# An antibody Fv against a KTSC domain-containing protein

An aspartate on a loop of the target, a KTSC domain-containing protein from Chitinophagaceae, sits among polar heavy-chain side chains in the starting complex. Beside that loop, the light chain lies across a set of strands.

Target: MEQTFELLVDKVPYRVTAEPFSFNEETRYRVTYNGGDDHIFYYDPSLGRLAPIDDDAGTMPDSLEVAIAERLQGKR

Starting Fv: VH: EVQLVQSGAEVKKPGESLRISCKGSGYTFTNSYITWVRQMPGKGLEWMGRINPGSSNTNYSPSFQGHVTISADKSISTAYLQWSSLKASDTAMYYCARSESPDDIFLDYWGQGTLVTVSS VL: DIQMTQSPSSLSASVGDRVTITCRASQSIRSFLNWYQQKPGKAPKLLIYAASNLESGVPSRFSGSGSGTDFTLTISSLQPEDFATYYCQQTYNSPSWTFGQGTKVEIK

The two are predicted to dock like this:
Amino acid sequence: MEQTFELLVDKVPYRVTAEPFSFNEETRYRVTYNGGDDHIFYYDPSLGRLAPIDDDAGTMPDSLEVAIAERLQGKR
Amino acid sequence: EVQLVQSGAEVKKPGESLRISCKGSGYTFTNSYITWVRQMPGKGLEWMGRINPGSSNTNYSPSFQGHVTISADKSISTAYLQWSSLKASDTAMYYCARSESPDDIFLDYWGQGTLVTVSS
Amino acid sequence: DIQMTQSPSSLSASVGDRVTITCRASQSIRSFLNWYQQKPGKAPKLLIYAASNLESGVPSRFSGSGSGTDFTLTISSLQPEDFATYYCQQTYNSPSWTFGQGTKVEIK
Repeated sequence: MEQTFELLVDKVPYRVTAEPFSFNEETRYRVTYNGGDDHIFYYDPSLGRLAPIDDDAGTMPDSLEVAIAERLQGKR
Repeated sequence: EVQLVQSGAEVKKPGESLRISCKGSGYTFTNSYITWVRQMPGKGLEWMGRINPGSSNTNYSPSFQGHVTISADKSISTAYLQWSSLKASDTAMYYCARSESPDDIFLDYWGQGTLVTVSS
Repeated sequence: DIQMTQSPSSLSASVGDRVTITCRASQSIRSFLNWYQQKPGKAPKLLIYAASNLESGVPSRFSGSGSGTDFTLTISSLQPEDFATYYCQQTYNSPSWTFGQGTKVEIK
């Protein structure tokens, strides 16, 4: 189910939309923030959390990536 | 060190095409959106649109959708603003801008501007 | 689109005056608001981002406040280099981020 939430990361506000979808029997998230490109988040076993797949959408700061992962996983 | 250098002033007639450029240096060009801002003579700032040079994803203000084309050539770190048919009302200063932030929610680096004059 | 209305459109002030410029959004934009300064013949310069955060290198006499629909830029003691036009910008409703119409601060 699509979620929309706001984060404050390093004093910068972000409007984040995350849409879950199924890929090979696992849940992934199509994440956008501030109307930007889609970032696909999946569970990365090496990090032990959700993380974005490398793609053409560009990079995001580690602090924002972690904040989004924490929110989607209910860790706040 | 971060610089946005725009192409020079243009004098054109209505109906002519035009492409102006914005070259970025001092940062990884594909890590930031390039935003275009119009300022008509004696008027305020107008957000026109932006492009992610890495993905080519482009967002337009409704006021400019279909009137201008924003594009980029990441191999030469350059963004473009283009008209297929200029109008006299396109006479304005055009700025490109970018942000240190990942999604340009504020614009802390600006080009010097390109004056476009469209008159008969 | 979210409409941004600045008040006043222009004002005259003396060096040392406290100057207050307001910006009102047609709907809540939370804290997604920036302030820019523009001098004649120059590109705009970012002063304040996210309503109240001072950009690096901007003098501390500049401050921003507000959230929701009503925002204020304050110059605590106006200096000669502060005579310029000031713009607010909302970045809440992408992709159509809009500027206010500007406030010109002139020498009295």

All structures and changes in binding described here are computational predictions, and none has been checked by experiment. Numbering is sequential along each chain. Antibody residues are marked heavy or light, and unmarked residues belong to the target. Each variant is compared with the parent sequence, the best design up to that point.

## The aspartate loop and CDR-L3

Heavy N57D, in CDR-H2, gives a large predicted loss of binding. The asparagine rests against target D37 and hydrogen-bonds to it, whereas the variant cannot be placed reliably. Aspartate lacks the amide donor and probably repels D37.

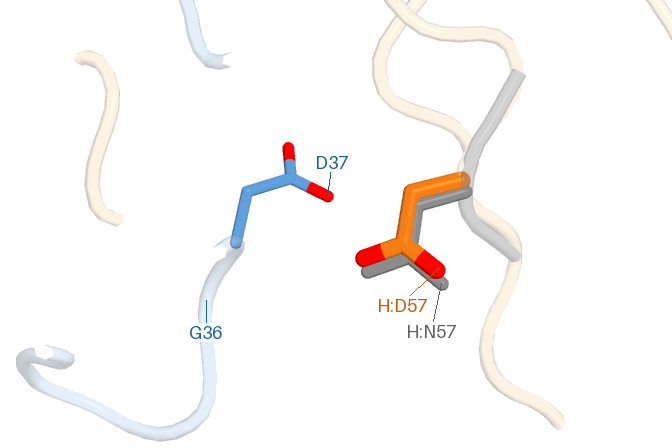
Heavy N57D overlaid on the parent pose near target G36 and D37, with the old side chain gray, the new one orange and target residues blue. These views use one predicted model apiece and draw its polar contacts as dashes; the text follows the consensus of the predictions, so the two can differ.

Heavy N59S + light Y92Q is predicted to impair binding severely. Heavy N59 only grazes G35, while light Y92, in CDR-L3, lies against R15 and makes a backbone hydrogen bond to it. No dependable pose emerges. Losing the aromatic ring is a plausible cause, but the substitutions are not separated.

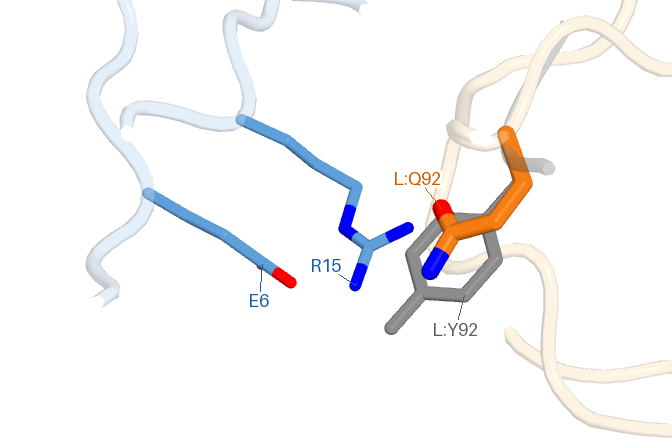
Light Y92Q overlaid on the parent pose, with target E6 and R15.

## The light chain over the strands

Light S31L, in CDR-L1, brings a predicted gain. Serine has no stable target contact, and leucine just reaches P13. Extra nonpolar surface near the proline may help, although so faint a contact explains little. This variant becomes the parent sequence.

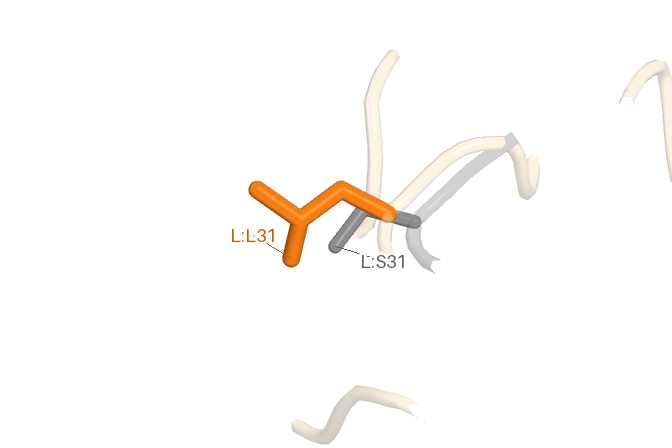
Light S31L, with no target residue near enough to be drawn.

For light Y92R + light W97L, the predicted loss is large. In this parent, the tyrosine hydrogen-bonds to E6 as well as engaging R15, and the tryptophan brushes N34. The variant has no reliable pose. Arginine might repel R15, or the smaller leucine might unsettle CDR-L3.

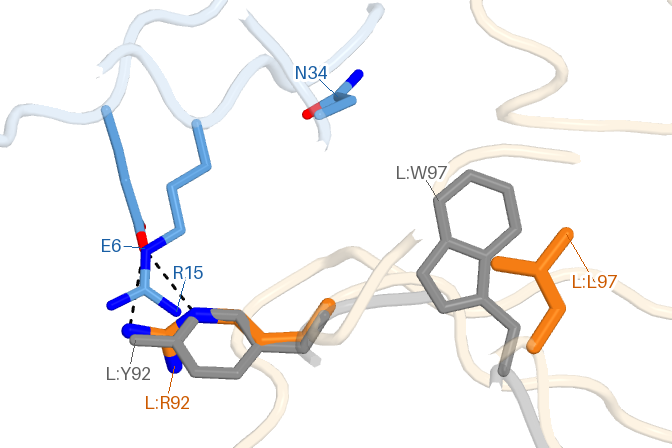
Light Y92R + light W97L, with target E6, R15 and N34.

Light Y49S, a framework substitution, leaves predicted binding essentially unchanged. Serine gives up the tyrosine's packing against K11, while contacts elsewhere rearrange, with light F32 and light Y92 settling against E6. The K11 contact appears dispensable, and the parent sequence is retained.

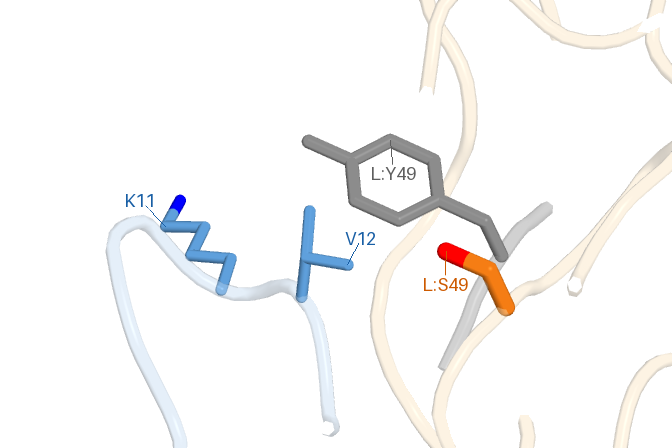
Light Y49S, with target K11 and V12.

## The backbone of the loop

Heavy R50P + heavy F106Y is predicted to impair binding. The CDR-H2 arginine hydrogen-bonds to the backbone of N34 and G35, and the CDR-H3 phenylalanine skims V12. Neither replacement holds a steady contact. Proline cannot donate hydrogen bonds, which may contribute to the loss even though heavy N59 picks up a bond to the G35 backbone.

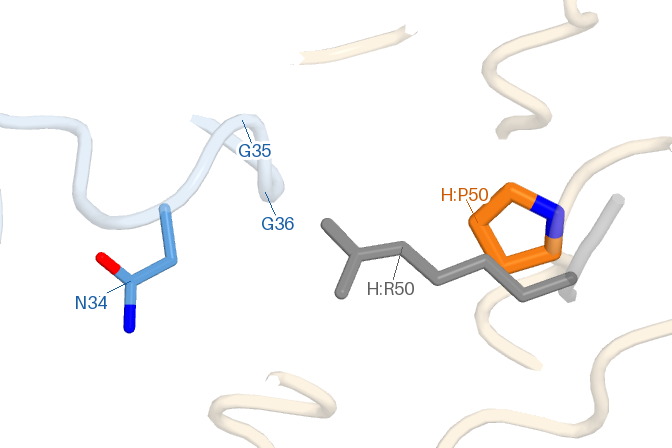
Heavy R50P, with target N34, G35 and G36.

## Around target P13

Light R30F + light Y49W is predicted to improve binding. Phenylalanine gives up the arginine's salt bridge to E6 but packs against both E6 and P13. Tryptophan extends the framework contact from K11 to V12, and light L31 settles onto P13. Broader nonpolar coverage seems to outweigh the lost salt bridge and the lost bonds from heavy Y33 to D37. Both substitutions are carried forward, and neither can be credited alone.

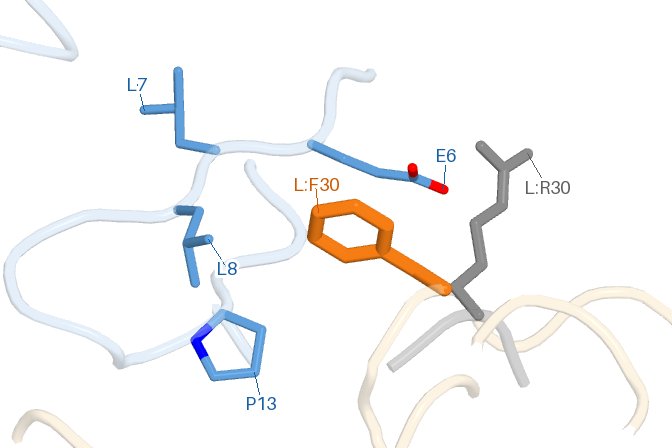
Light R30F, with target E6, L7, L8 and P13.

With light A50H, in CDR-L2, there is a large predicted loss. Histidine meets P13 as alanine does, but CDR-H3 loses packing against V12, P13 and P61. The larger side chain may hold the antibody away from the target.

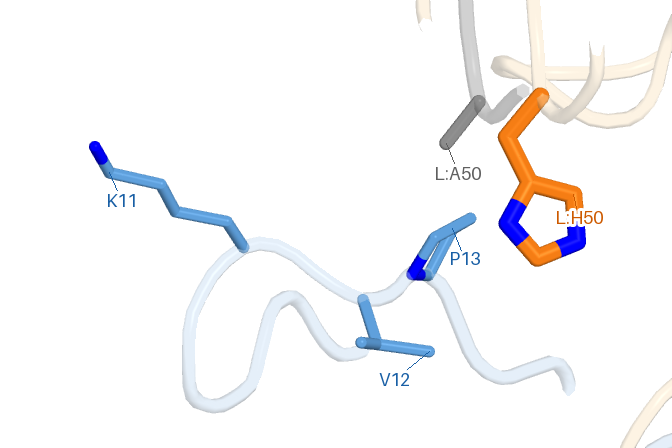
Light A50H, with target K11, V12 and P13.

Light F32I makes little difference to predicted binding and is not adopted. Isoleucine keeps the ring's contacts with P13 and Y14 but not those with R15 and N34, and heavy R50 loses its bond to N34. Covering P13 and Y14 may be this position's main role.

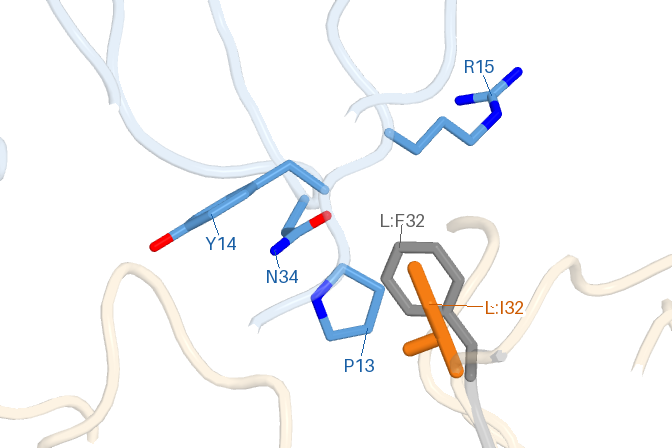
Light F32I, with target P13, Y14, R15 and N34.

## Between the strands and the loop

Heavy D103S, in CDR-H3, yields a predicted gain and enters the parent sequence. Aspartate lies against V12 and hydrogen-bonds to Y14, whereas serine makes a backbone hydrogen bond to N34. A small neutral residue plausibly avoids the cost of burying a charge beside nonpolar surface.

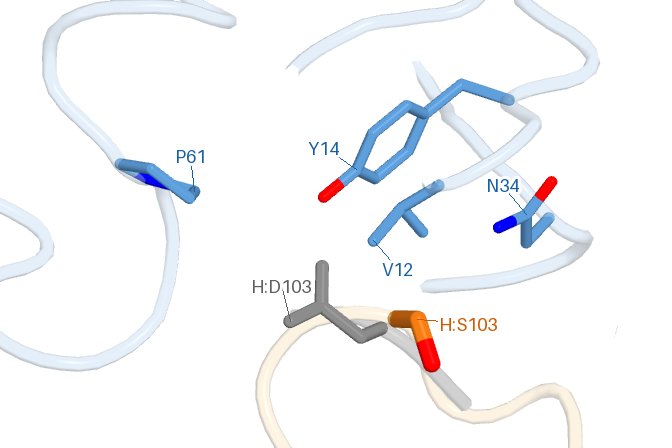
Heavy D103S, with target V12, Y14, N34 and P61.

## CDR-L1, CDR-L2 and CDR-H2

Light F30Y is predicted to be neutral. Either ring lies against E6 and P13, and the added hydroxyl finds no new partner on the target. Phenylalanine stays.

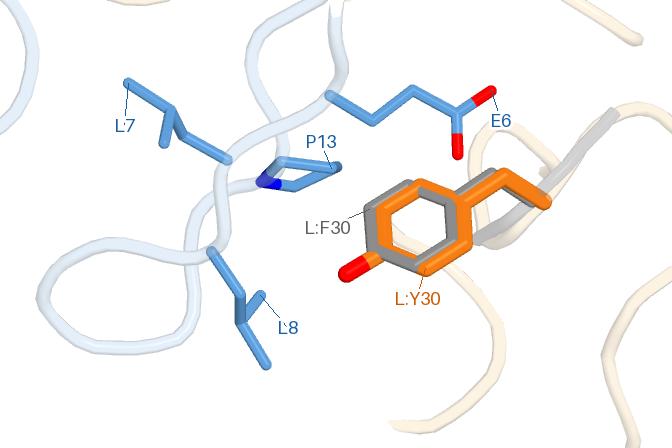
Light F30Y, with target E6, L7, L8 and P13.

Heavy N57V + light A50R produces a large predicted loss, with no trustworthy pose. Valine cannot reproduce the asparagine's hydrogen bond to D37, and arginine adds bulk where alanine meets P13. Either could be responsible, given the earlier single substitutions at these positions.

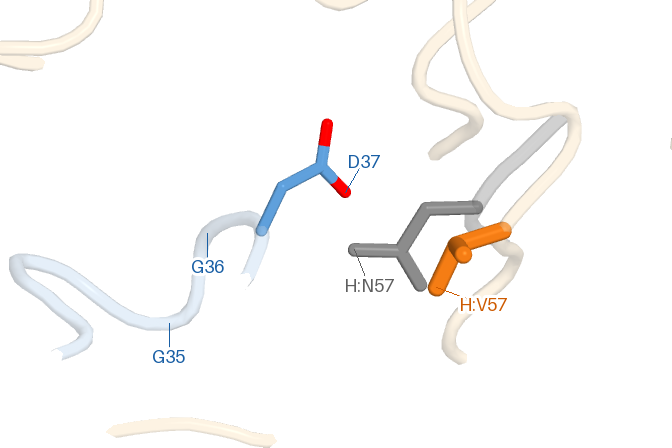
Heavy N57V overlaid on the parent pose, with target G35, G36 and D37.

## Around target P61

Heavy N52Y + heavy P102F is predicted to impair binding. In CDR-H2, tyrosine trades a hydrogen bond to D37 for a glancing touch. In CDR-H3, phenylalanine keeps the proline's contact with P61 and adds T59, while heavy I105 comes away from N34. The missing bond or an altered loop shape could account for the result.

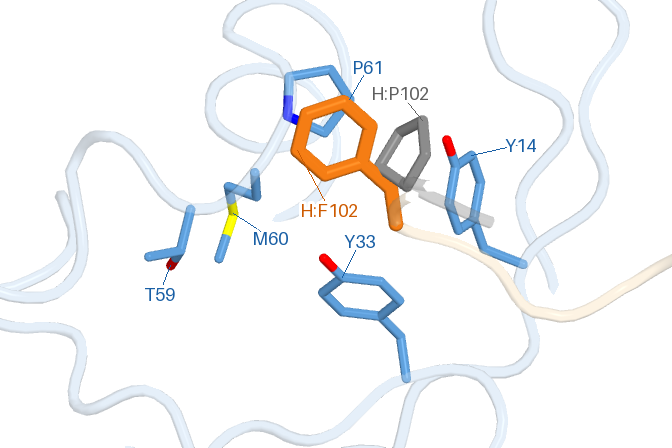
Heavy P102F, with target Y14, Y33, T59, M60 and P61.

Heavy P102Y + heavy S103G also gives a predicted loss. Tyrosine still rests on P61, but glycine only brushes N34, without the serine's backbone hydrogen bond. Removing a proline and introducing an adjacent glycine may make CDR-H3 too flexible.

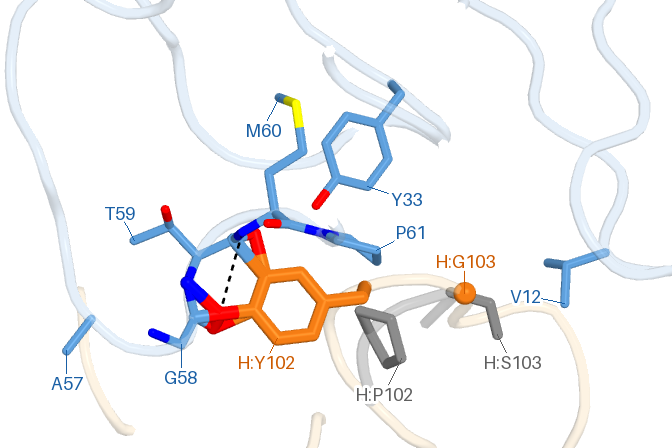
Heavy P102Y + heavy S103G, with target residues including V12, Y33, T59 and P61.

## CDR-L1 and CDR-H3 along the strands

Light L31I causes no appreciable change in predicted binding. Leucine spans L8 and P13, while isoleucine touches only P13, and light F30 slips off that proline. Either aliphatic shape seems acceptable, and leucine is kept.

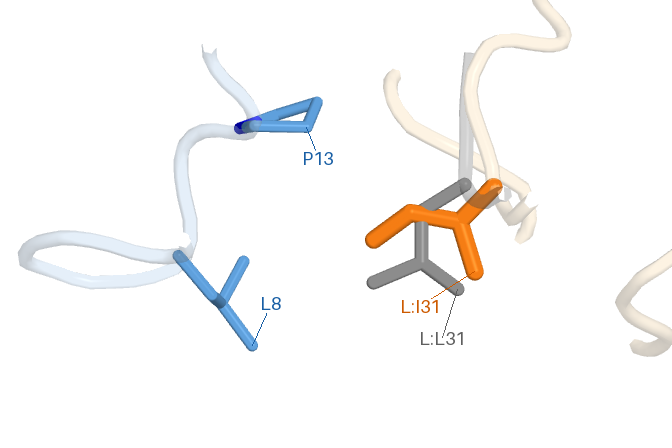
Light L31I, with target L8 and P13.

After light F30L, predicted binding stays about level. Leucine retains the contact with E6, but both it and light L31 lose P13. Light N53 now meets K11, and light Y92 gains a backbone hydrogen bond to R15, perhaps in compensation. The parent sequence stands.

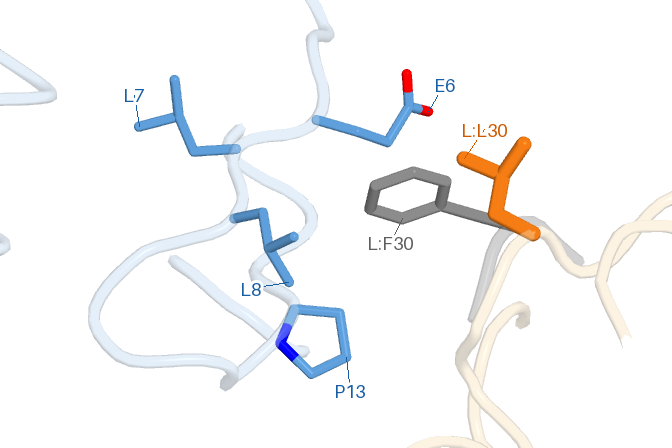
Light F30L, with target E6, L7, L8 and P13.

Heavy S103T is predicted to impair binding. Threonine preserves the backbone hydrogen bond to N34 and adds packing against V12 and Y14, yet heavy N57 loses its bond to D37. The extra methyl group may shift the heavy chain, so that closer local packing costs a polar contact elsewhere.

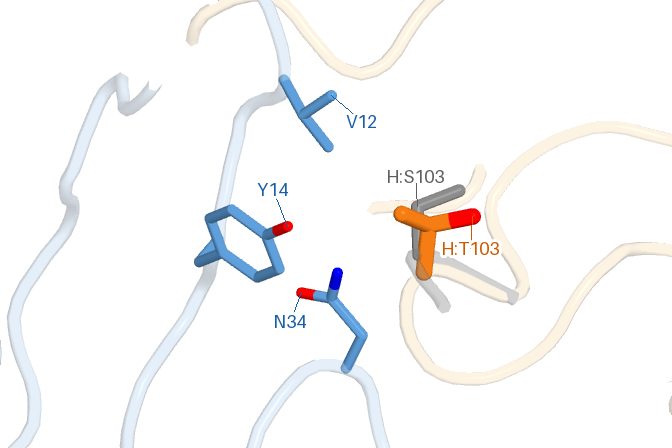
Heavy S103T, with target V12, Y14 and N34.

## The whole interface

The best design carries heavy D103S + light R30F + light S31L + light Y49W. It shows a large predicted gain over the start, and its interface is modelled with confidence.

Final Fv: VH: EVQLVQSGAEVKKPGESLRISCKGSGYTFTNSYITWVRQMPGKGLEWMGRINPGSSNTNYSPSFQGHVTISADKSISTAYLQWSSLKASDTAMYYCARSESPSDIFLDYWGQGTLVTVSS VL: DIQMTQSPSSLSASVGDRVTITCRASQSIFLFLNWYQQKPGKAPKLLIWAASNLESGVPSRFSGSGSGTDFTLTISSLQPEDFATYYCQQTYNSPSWTFGQGTKVEIK

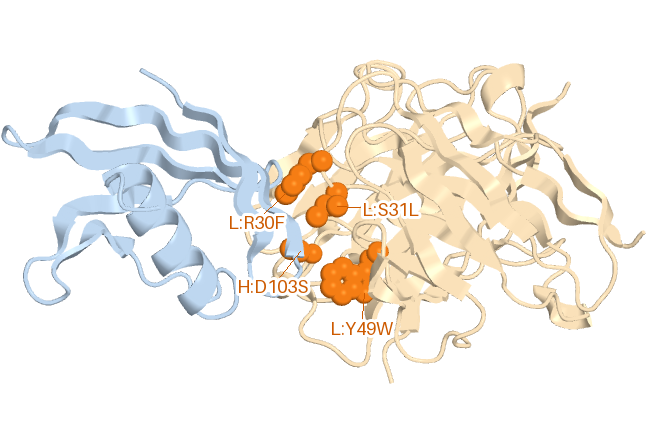
The final complex, with the target pale blue, the antibody pale orange and side chains that differ from the start as orange spheres.

The predictions favor polar partners for the target's loop and nonpolar coverage of its strands. On the loop, heavy N52, heavy S55 and heavy N57 hydrogen-bond to D37, while heavy R50 holds the backbone of N34 and G35. In CDR-H3, a small neutral serine is preferred at heavy 103, flanked by heavy P102 against P61 and heavy I105 against P13 and N34.

On the strands, the favored design surrounds P13 with hydrophobic side chains at light 30, 31 and 32, where exact shape appears to matter little. Light 50 is best kept as small as alanine. Light W49 covers V12, though its separate benefit is unproven, and light Y92 spans E6 and R15.

The predictions argue most directly against an acid facing D37, bulk at light 50, and aspartate or threonine at heavy 103. Paired substitutions also suggest, less certainly, leaving heavy R50, heavy N52, heavy P102 and light Y92 in place.